# Mutating a nanobody against a DUF433 protein

The target was a DUF433 domain-containing protein from candidate division MSBL1: MSEVKGKGSKIVKNEEVLGGKPRIEGTRIGVVDIVELYSELDYHPERIATELDLRIEQVFSALQYFYEHPNEIREEMKKRRNCSKNG

The starting binder was a 119-residue nanobody: QVQLVESGGGLVQAGGTLKLSCAASGSIADIDIMAWYRQAPGKQRELVASILASGIIVYADSVKGRFTISKDNAENTLYLRMNSLKPEDTAVYYCKAIRLLLHGSLNYWGQGTQVTVSS

The two are predicted to dock like this:
């Protein structure tokens, strides 16, 4: 624990929280929420941290997770639309 | 296409209240993110409040506690209730809607509604 004290920003998955979707440890904030703010709403990481009451390293951990697992996160962002009809 | 039309702006004295509406028309079933932005004269457009795809609501610090964003899916309308208005809130307020795609997104903007707060 001592070596990873600053890593209290870990990205975790627990089936009981957000259906097992990747999230910032100790919060209900998903990686997809950070990605939406950063990529779609043009928030700077520092502002994301301020607006969500997070440490900056937590925001960067979520972004790092996204860049390491882009397809997983893109599919998570789409899941709520998988019931849409094409006609 | 989605079309967004803002209303509810106007002139109000400091300390007053306004409620902005953003009516959406067209194919709105797949809108994932909705937000309010504002642009004061000579400044860059800034995000004021948003409702993320997850339902999480995010406010700019400058409006937190004074503004409330909400959405009425039955009326296809996004709202911004603005309390305790300050002259610094004077701006054109814009509604934004985003449809997320597998790669990229589609962005829709309203034409804006003027809010002027006099001291």
């Amino acid at each position: 624990m001592s070596e990873v004290k600053g890593k209290g920003s870990k990205i975790v998955k627990n089936e009981e929280v957000l259906g097992g979707k990747p999230r910032i440890e100790g919060t209900r904030i998903g990686v997809v929420d950070i990605v939406e703010l950063y990529s779609e709403l043009d928030y700077h990481p520092e502002r994301i941290a301020t607006e969500l009451d997070l440490r900056i390293e937590q925001v960067f951990s979520a972004l790092q997770y996204f860049y390491e697992h882009p397809n997983e996160i893109r599919e998570e962002m789409k899941k709520r639309r998988n019931c849409s009809k094409n006609g | 296409q989605v079309q967004l039309v803002e209303s509810g702006g106007g002139l109000v004295q400091a300390g007053g209240t306004l409620k902005l509406s953003c009516a959406a028309s067209g194919s709105i079933a797949d809108i994932d993110i909705m937000a309010w932005y504002r642009q004061a004269p000579g400044k860059q457009r800034e995000l004021v409040a948003s409702i993320l795809a997850s339902g999480i609501i995010v406010y700019a610090d400058s409006v937190k506690g004074r503004f409330t964003i909400s959405k009425d899916n039955a009326e296809n309308t996004l709202y911004l209730r603005m309390n305790s208005l300050k002259p610094e809130d004077t701006a054109v307020y814009y509604c934004k809607a985003i449809r997320l795609l597998l790669h990229g997104s589609l962005n829709y903007w309203g034409q804006g509604t003027q809010v002027t707060v006099s001291s």

The site combined a helical face, where the target's acidic D33, E36, E40 and E51 surrounded hydrophobic L37 and L41, with a basic stretch from R74 to R81. The nanobody approached with all three CDR loops and some framework. Its residues are numbered sequentially rather than by an antibody scheme.

All structures and binding changes here were computed predictions, not measurements. Each mutant was made from, and compared with, the best design so far, called the working design.

## 1. I33K and L52Y

With I33K in CDR1 and L52Y in CDR2, predicted affinity fell sharply, and no reliable complex emerged. I33 had rested against the target's E36, E40 and L41, and the binder's L52 against D33 and L37. Burying lysine's charge or fitting tyrosine's ring may have been costly.

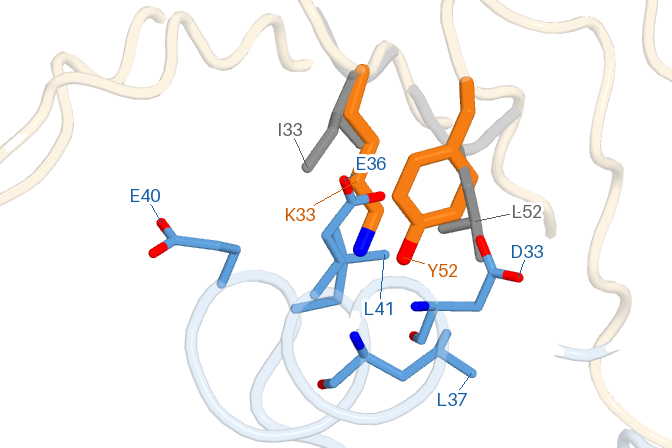
I33K and L52Y overlaid on the earlier pose near target D33, E36, L37, E40 and L41, with old side chains gray, new ones orange and target residues blue. Throughout, dashed lines are the polar contacts of just the one model drawn; the text follows the consensus of the predictions, so the two can differ.

## 2. V58L and L100V

The mutant carrying V58L in CDR2 and L100V in CDR3 was predicted to bind better and became the working design. L58 kept valine's partners, target L37, Y43 and E51, perhaps filling the space more fully. V100 stayed against target E40 and M77 and added a backbone hydrogen bond to R81. Framework D61 also gained a salt bridge with target R47, although some hydrogen bonds elsewhere disappeared.

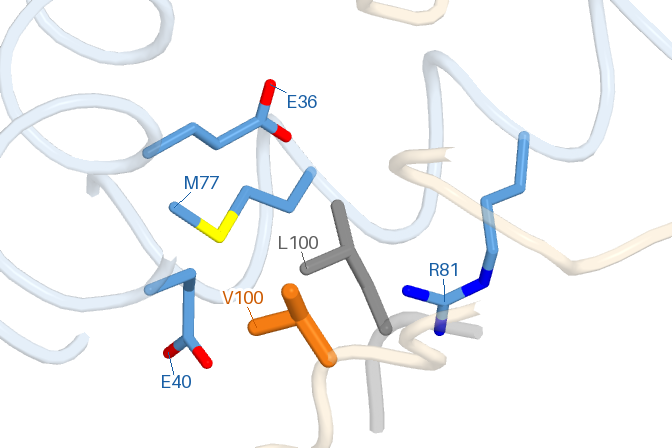
L100V beside target E36, E40, M77 and R81.

## 3. L102A and H103Y

L102A and H103Y, both in CDR3, left predicted affinity essentially unchanged and were not kept. L102 had lain against target R74 and E75, whereas alanine only grazed R74. Neither residue at 103 engaged the target steadily, so this part of the loop appeared to contribute little.

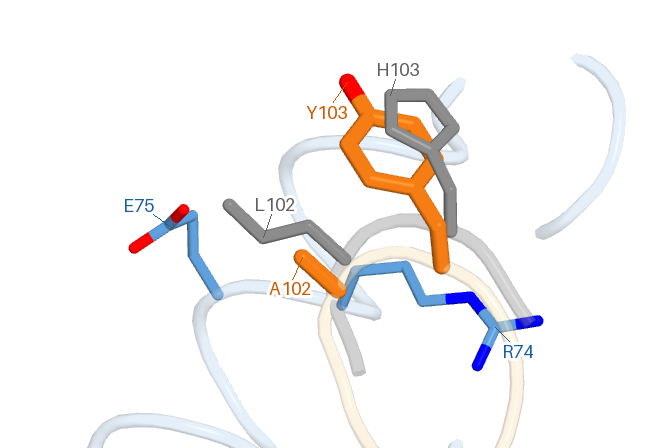
L102A and H103Y near target R74 and E75.

## 4. D30S and S105N

Combining D30S in CDR1 with S105N in CDR3 was expected to hurt badly, and the binder could not be placed reliably. D30 had touched target R81 and made a backbone hydrogen bond to it, while S105 hydrogen-bonded to target E40. Disturbing either could have been responsible.

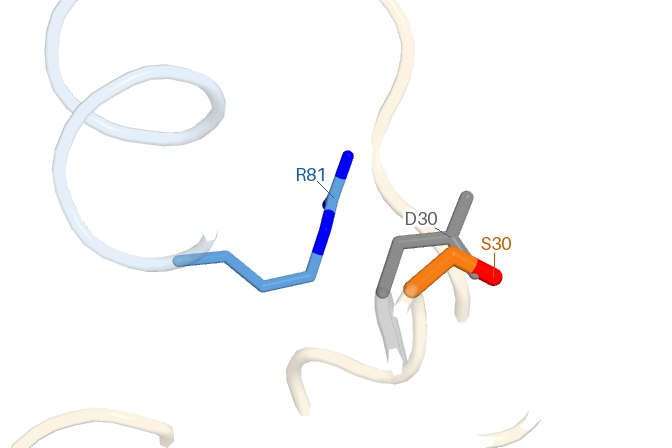
D30S beside target R81.

## 5. I33M and V100I

Predicted affinity fell with I33M and V100I, so both were dropped. M33 still met target E36, E40 and L41. I100 retained target M77 but lost E40 and the backbone bond to R81, suggesting that the larger side chain shifted CDR3. The salt bridge from binder D61 to R47 also disappeared, though D30 gained one with R81.

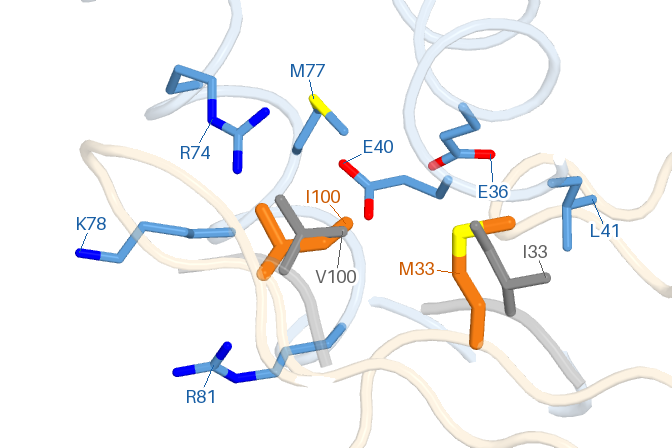
V100I and I33M among target E36, E40, L41, M77 and R81.

## 6. L52K and L58V

The CDR2 pair L52K and L58V scored far below the working design and gave no dependable pose. Valine at 58 had been tolerated in the starting design, making lysine the likelier cause. Despite the acidic target D33 and E36 nearby, it probably replaced leucine poorly against hydrophobic L37.

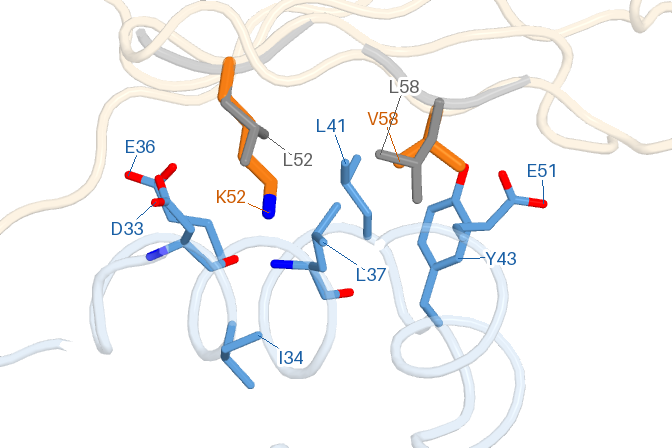
L52K and L58V overlaid on the earlier pose near target D33, L37, Y43 and E51.

## 7. L58D and Y59R

L58D with Y59R, in CDR2, was predicted to bind much worse, leaving the pose uncertain. Aspartate would have put a negative charge against the target's hydrophobic L37 and acidic E51. Y59 had made a backbone hydrogen bond to target R47, which an arginine might have repelled.

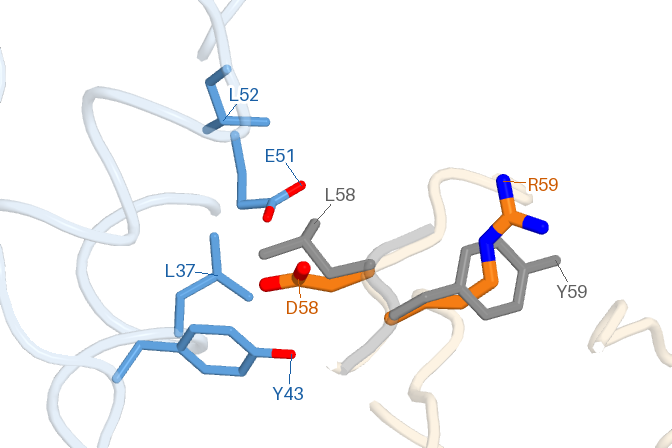
L58D and Y59R overlaid on the earlier pose near target L37, Y43, E51 and L52.

## 8. D30S and A53S

Predicted affinity rose with D30S and the CDR2 mutation A53S, and both entered the working design. A53 had only brushed target R80. Serine, whose hydroxyl can donate and accept, hydrogen-bonded to both E36 and R80 and added a backbone bond to E36. S30 largely let go of target R81, so S53 was the more plausible source of the gain. Tolerance of D30S here also cast suspicion on S105N in mutant 4.

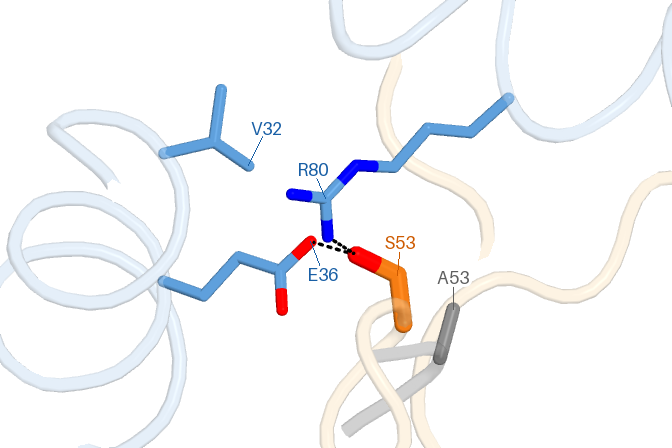
A53S beside target V32, E36 and R80.

## 9. I31Y and S54N

I31Y in CDR1 and S54N in CDR2 together scored far below the working design. Y31 lost isoleucine's faint contact with target R81. N54 kept serine's hydrogen bond to target D33 and added one to R80, but neighboring S53 lost its bonds to E36. The new bond may have come at the expense of a better arrangement.

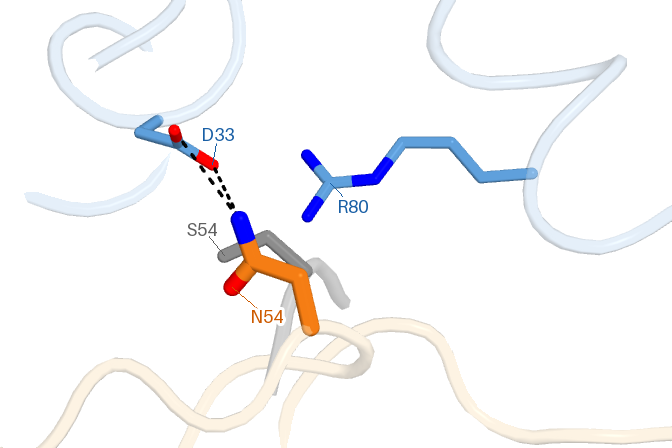
S54N beside target D33 and R80.

## 10. I28Y and S30D

I28Y and S30D, in CDR1, made no real difference to predicted binding and were set aside. Position 28 had no lasting target contact with either residue. D30 recovered its backbone hydrogen bond to target R81, which therefore seemed dispensable.

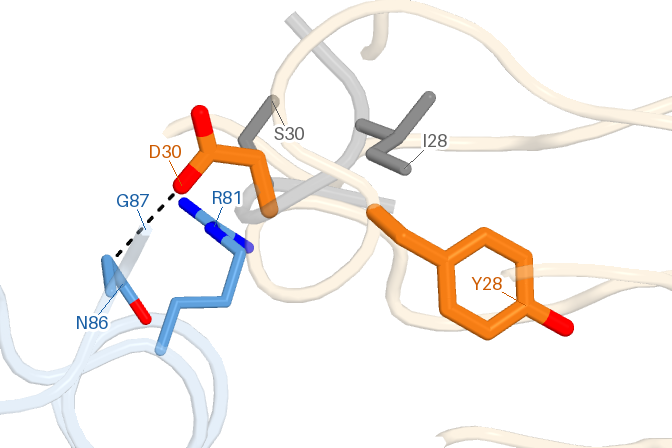
S30D and I28Y near target R81, N86 and G87.

## 11. D32L and L52R

D32L in CDR1 plus L52R brought a steep fall in predicted affinity, with no credible complex. Leucine could not reproduce D32's salt bridge to target R81, and arginine replaced the hydrophobic side chain covering target L37. The result echoed the earlier mutants at binder position 52, though either mutation could have contributed.

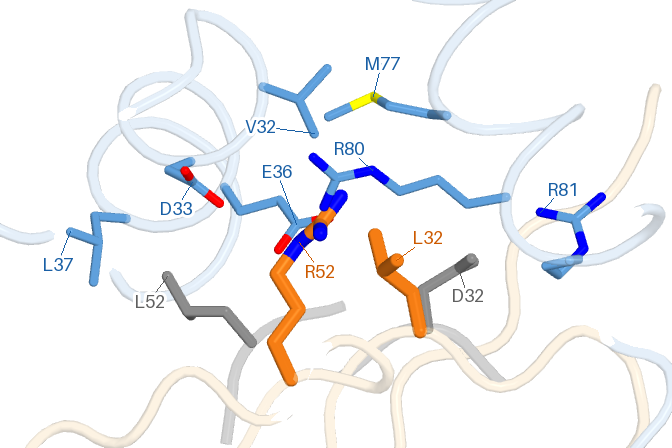
L52R and D32L overlaid on the earlier pose near target D33, L37, R80 and R81.

## 12. R99Q and L102Y

The CDR3 mutations R99Q and L102Y scored level with the working design, which stayed as it was. Glutamine removed a positive charge close to target R81. Y102 kept the backbone hydrogen bond to target R74 and leaned on E75 instead of R74. Relieving the likely repulsion brought no evident benefit in this pairing.

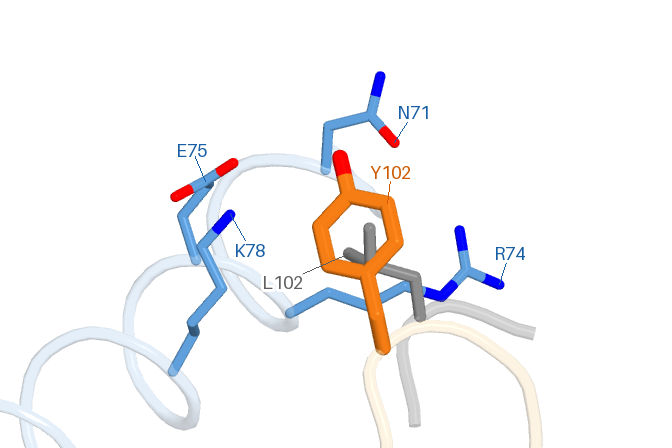
L102Y beside target R74, E75 and K78.

## 13. I56L and R99T

The mutant with I56L in CDR2 and R99T was predicted to bind worse and was discarded. L56 sat against target D33 as isoleucine had, and T99 removed the like charge near target R81. These contacts did not explain the loss.

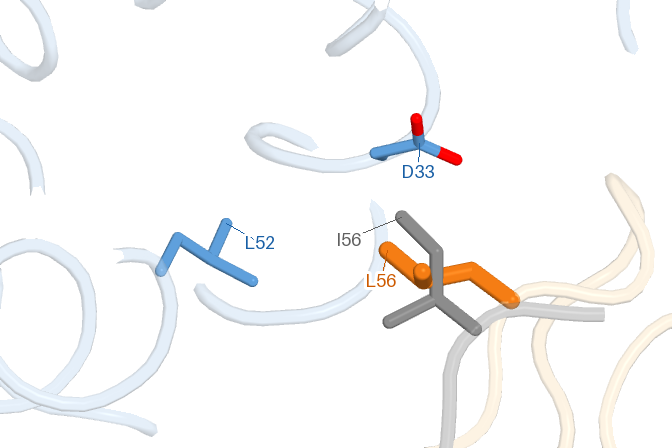
I56L beside target D33 and L52.

## 14. D32N and R99S

D32N with R99S was expected to help, and this mutant became the working design. N32 gave up the salt bridge to target R81 but hydrogen-bonded to the backbone of M77 and R80. Unlike aspartate, asparagine can donate to backbone carbonyls. S99 made no steady contact. Since other neutral residues at 99 had come without gains, N32 was the likelier contributor.

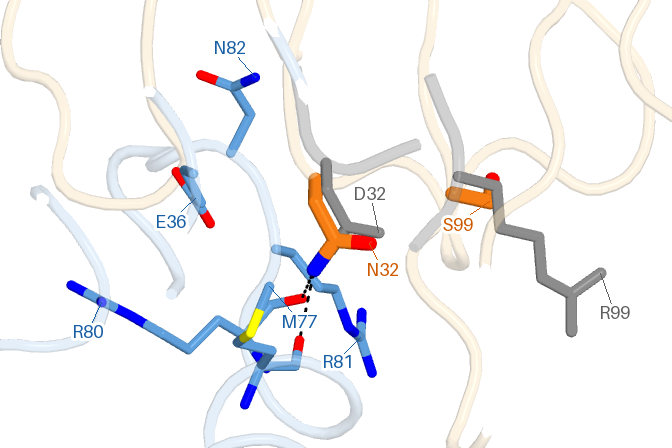
D32N and R99S near target M77, R80, R81 and N82.

## 15. S50D and L52P

Predicted affinity dropped steeply for S50D and L52P, in CDR2, and no trustworthy pose was found. S50 had lightly touched target L41 and Y43, an unpromising place for a charge. Proline removed leucine's reach toward target D33 and L37 and may have distorted the loop.

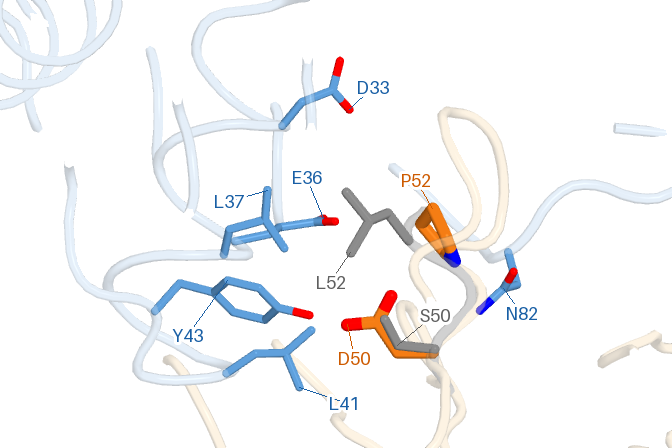
L52P and S50D overlaid on the earlier pose near target D33, L37, L41 and Y43.

## 16. I31T and L102R

With I31T and L102R, predicted affinity held steady, and neither was carried forward. T31 lost the backbone-to-backbone hydrogen bond that I31 had by then formed with target N82. R102 traded contact with target E75 for a backbone bond to R74, while bringing its charge near K78. Position 102 again looked permissive.

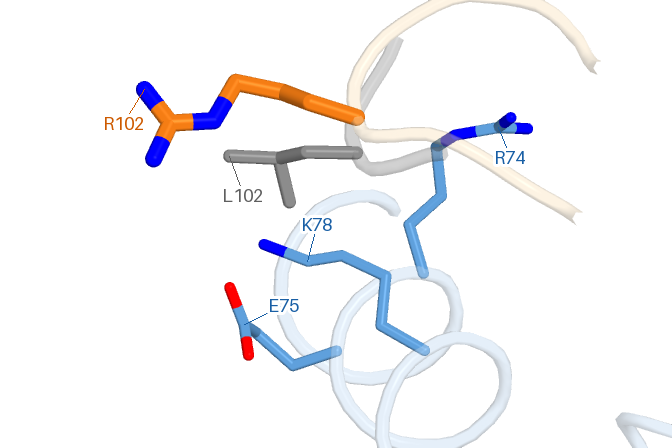
L102R beside target R74, E75 and K78.

## 17. A29S and S53A

A29S in CDR1 and S53A scored below the working design and were not retained. Position 29 skimmed target R81 before and after. A53 kept the backbone bond to target E36 and contact with R80, but lost the side-chain hydrogen bonds to both, supporting the inference that serine's hydroxyl mattered.

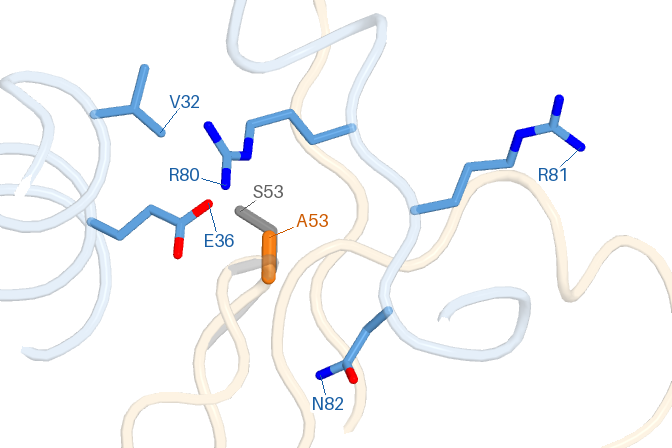
S53A beside target E36, R80 and R81.

## 18. N32K and L58F

N32K combined with L58F was predicted to bind far worse. K32 exchanged the bonds to the backbone of target M77 and R80 for one to K78, placing it in a basic stretch. F58 kept leucine's partners and also reached the target's L52, but binder V100 lost contact with target E40. The longer side chains may have displaced the binder.

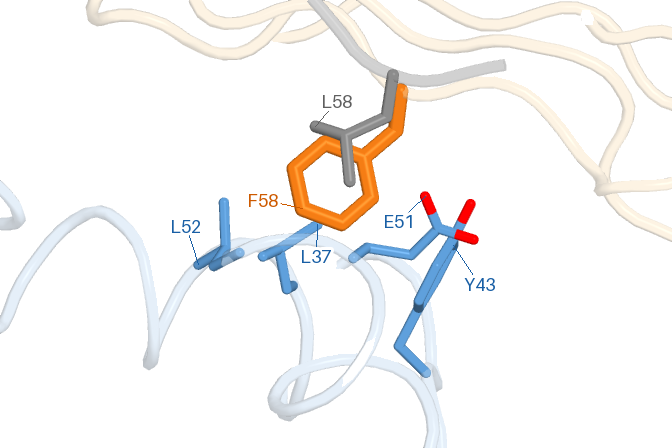
L58F among target L37, Y43, E51 and L52.

## The final design

The best design was mutant 14, which carried D30S, D32N, A53S, V58L, R99S and L100V. It was predicted to bind far better than the start, with a confidently modelled interface.

Final sequence: QVQLVESGGGLVQAGGTLKLSCAASGSIASINIMAWYRQAPGKQRELVASILSSGIILYADSVKGRFTISKDNAENTLYLRMNSLKPEDTAVYYCKAISVLLHGSLNYWGQGTQVTVSS

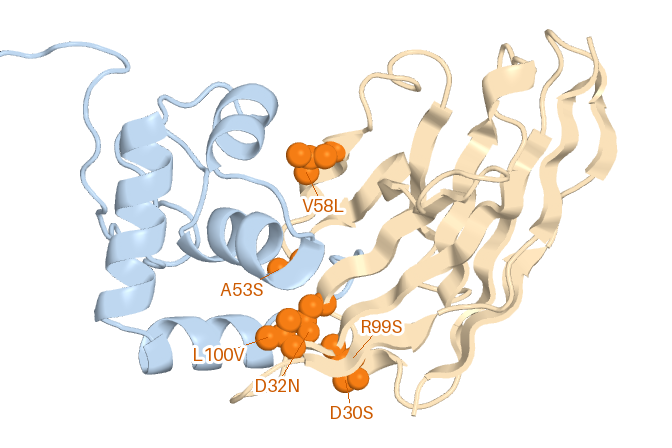
The final complex, with the target pale blue, the binder pale orange and side chains that differ from the start as orange spheres.

## What this target wanted from a binder

The predictions favored aliphatic side chains over the target's L37, L41, Y43 and M77: isoleucine at binder position 33, leucine at 52 and 58, and valine at 100. Around these they favored small polar residues, with N32 bonding to the backbone of target M77 and R80, S53 linking E36 and R80, S54 meeting D33, and S105 meeting E40. Binder positions 28, 30, 102 and 103 appeared tolerant.

The changes to avoid were charges or aromatic rings at 33, 52 or 58, proline at 52, and longer replacements for the small polar residues. Because mutations came in pairs, these individual preferences remained inferences. Overall, the predictions favored a close fit and well-placed hydrogen bonds over simply adding positive charge to face the target's acidic helices.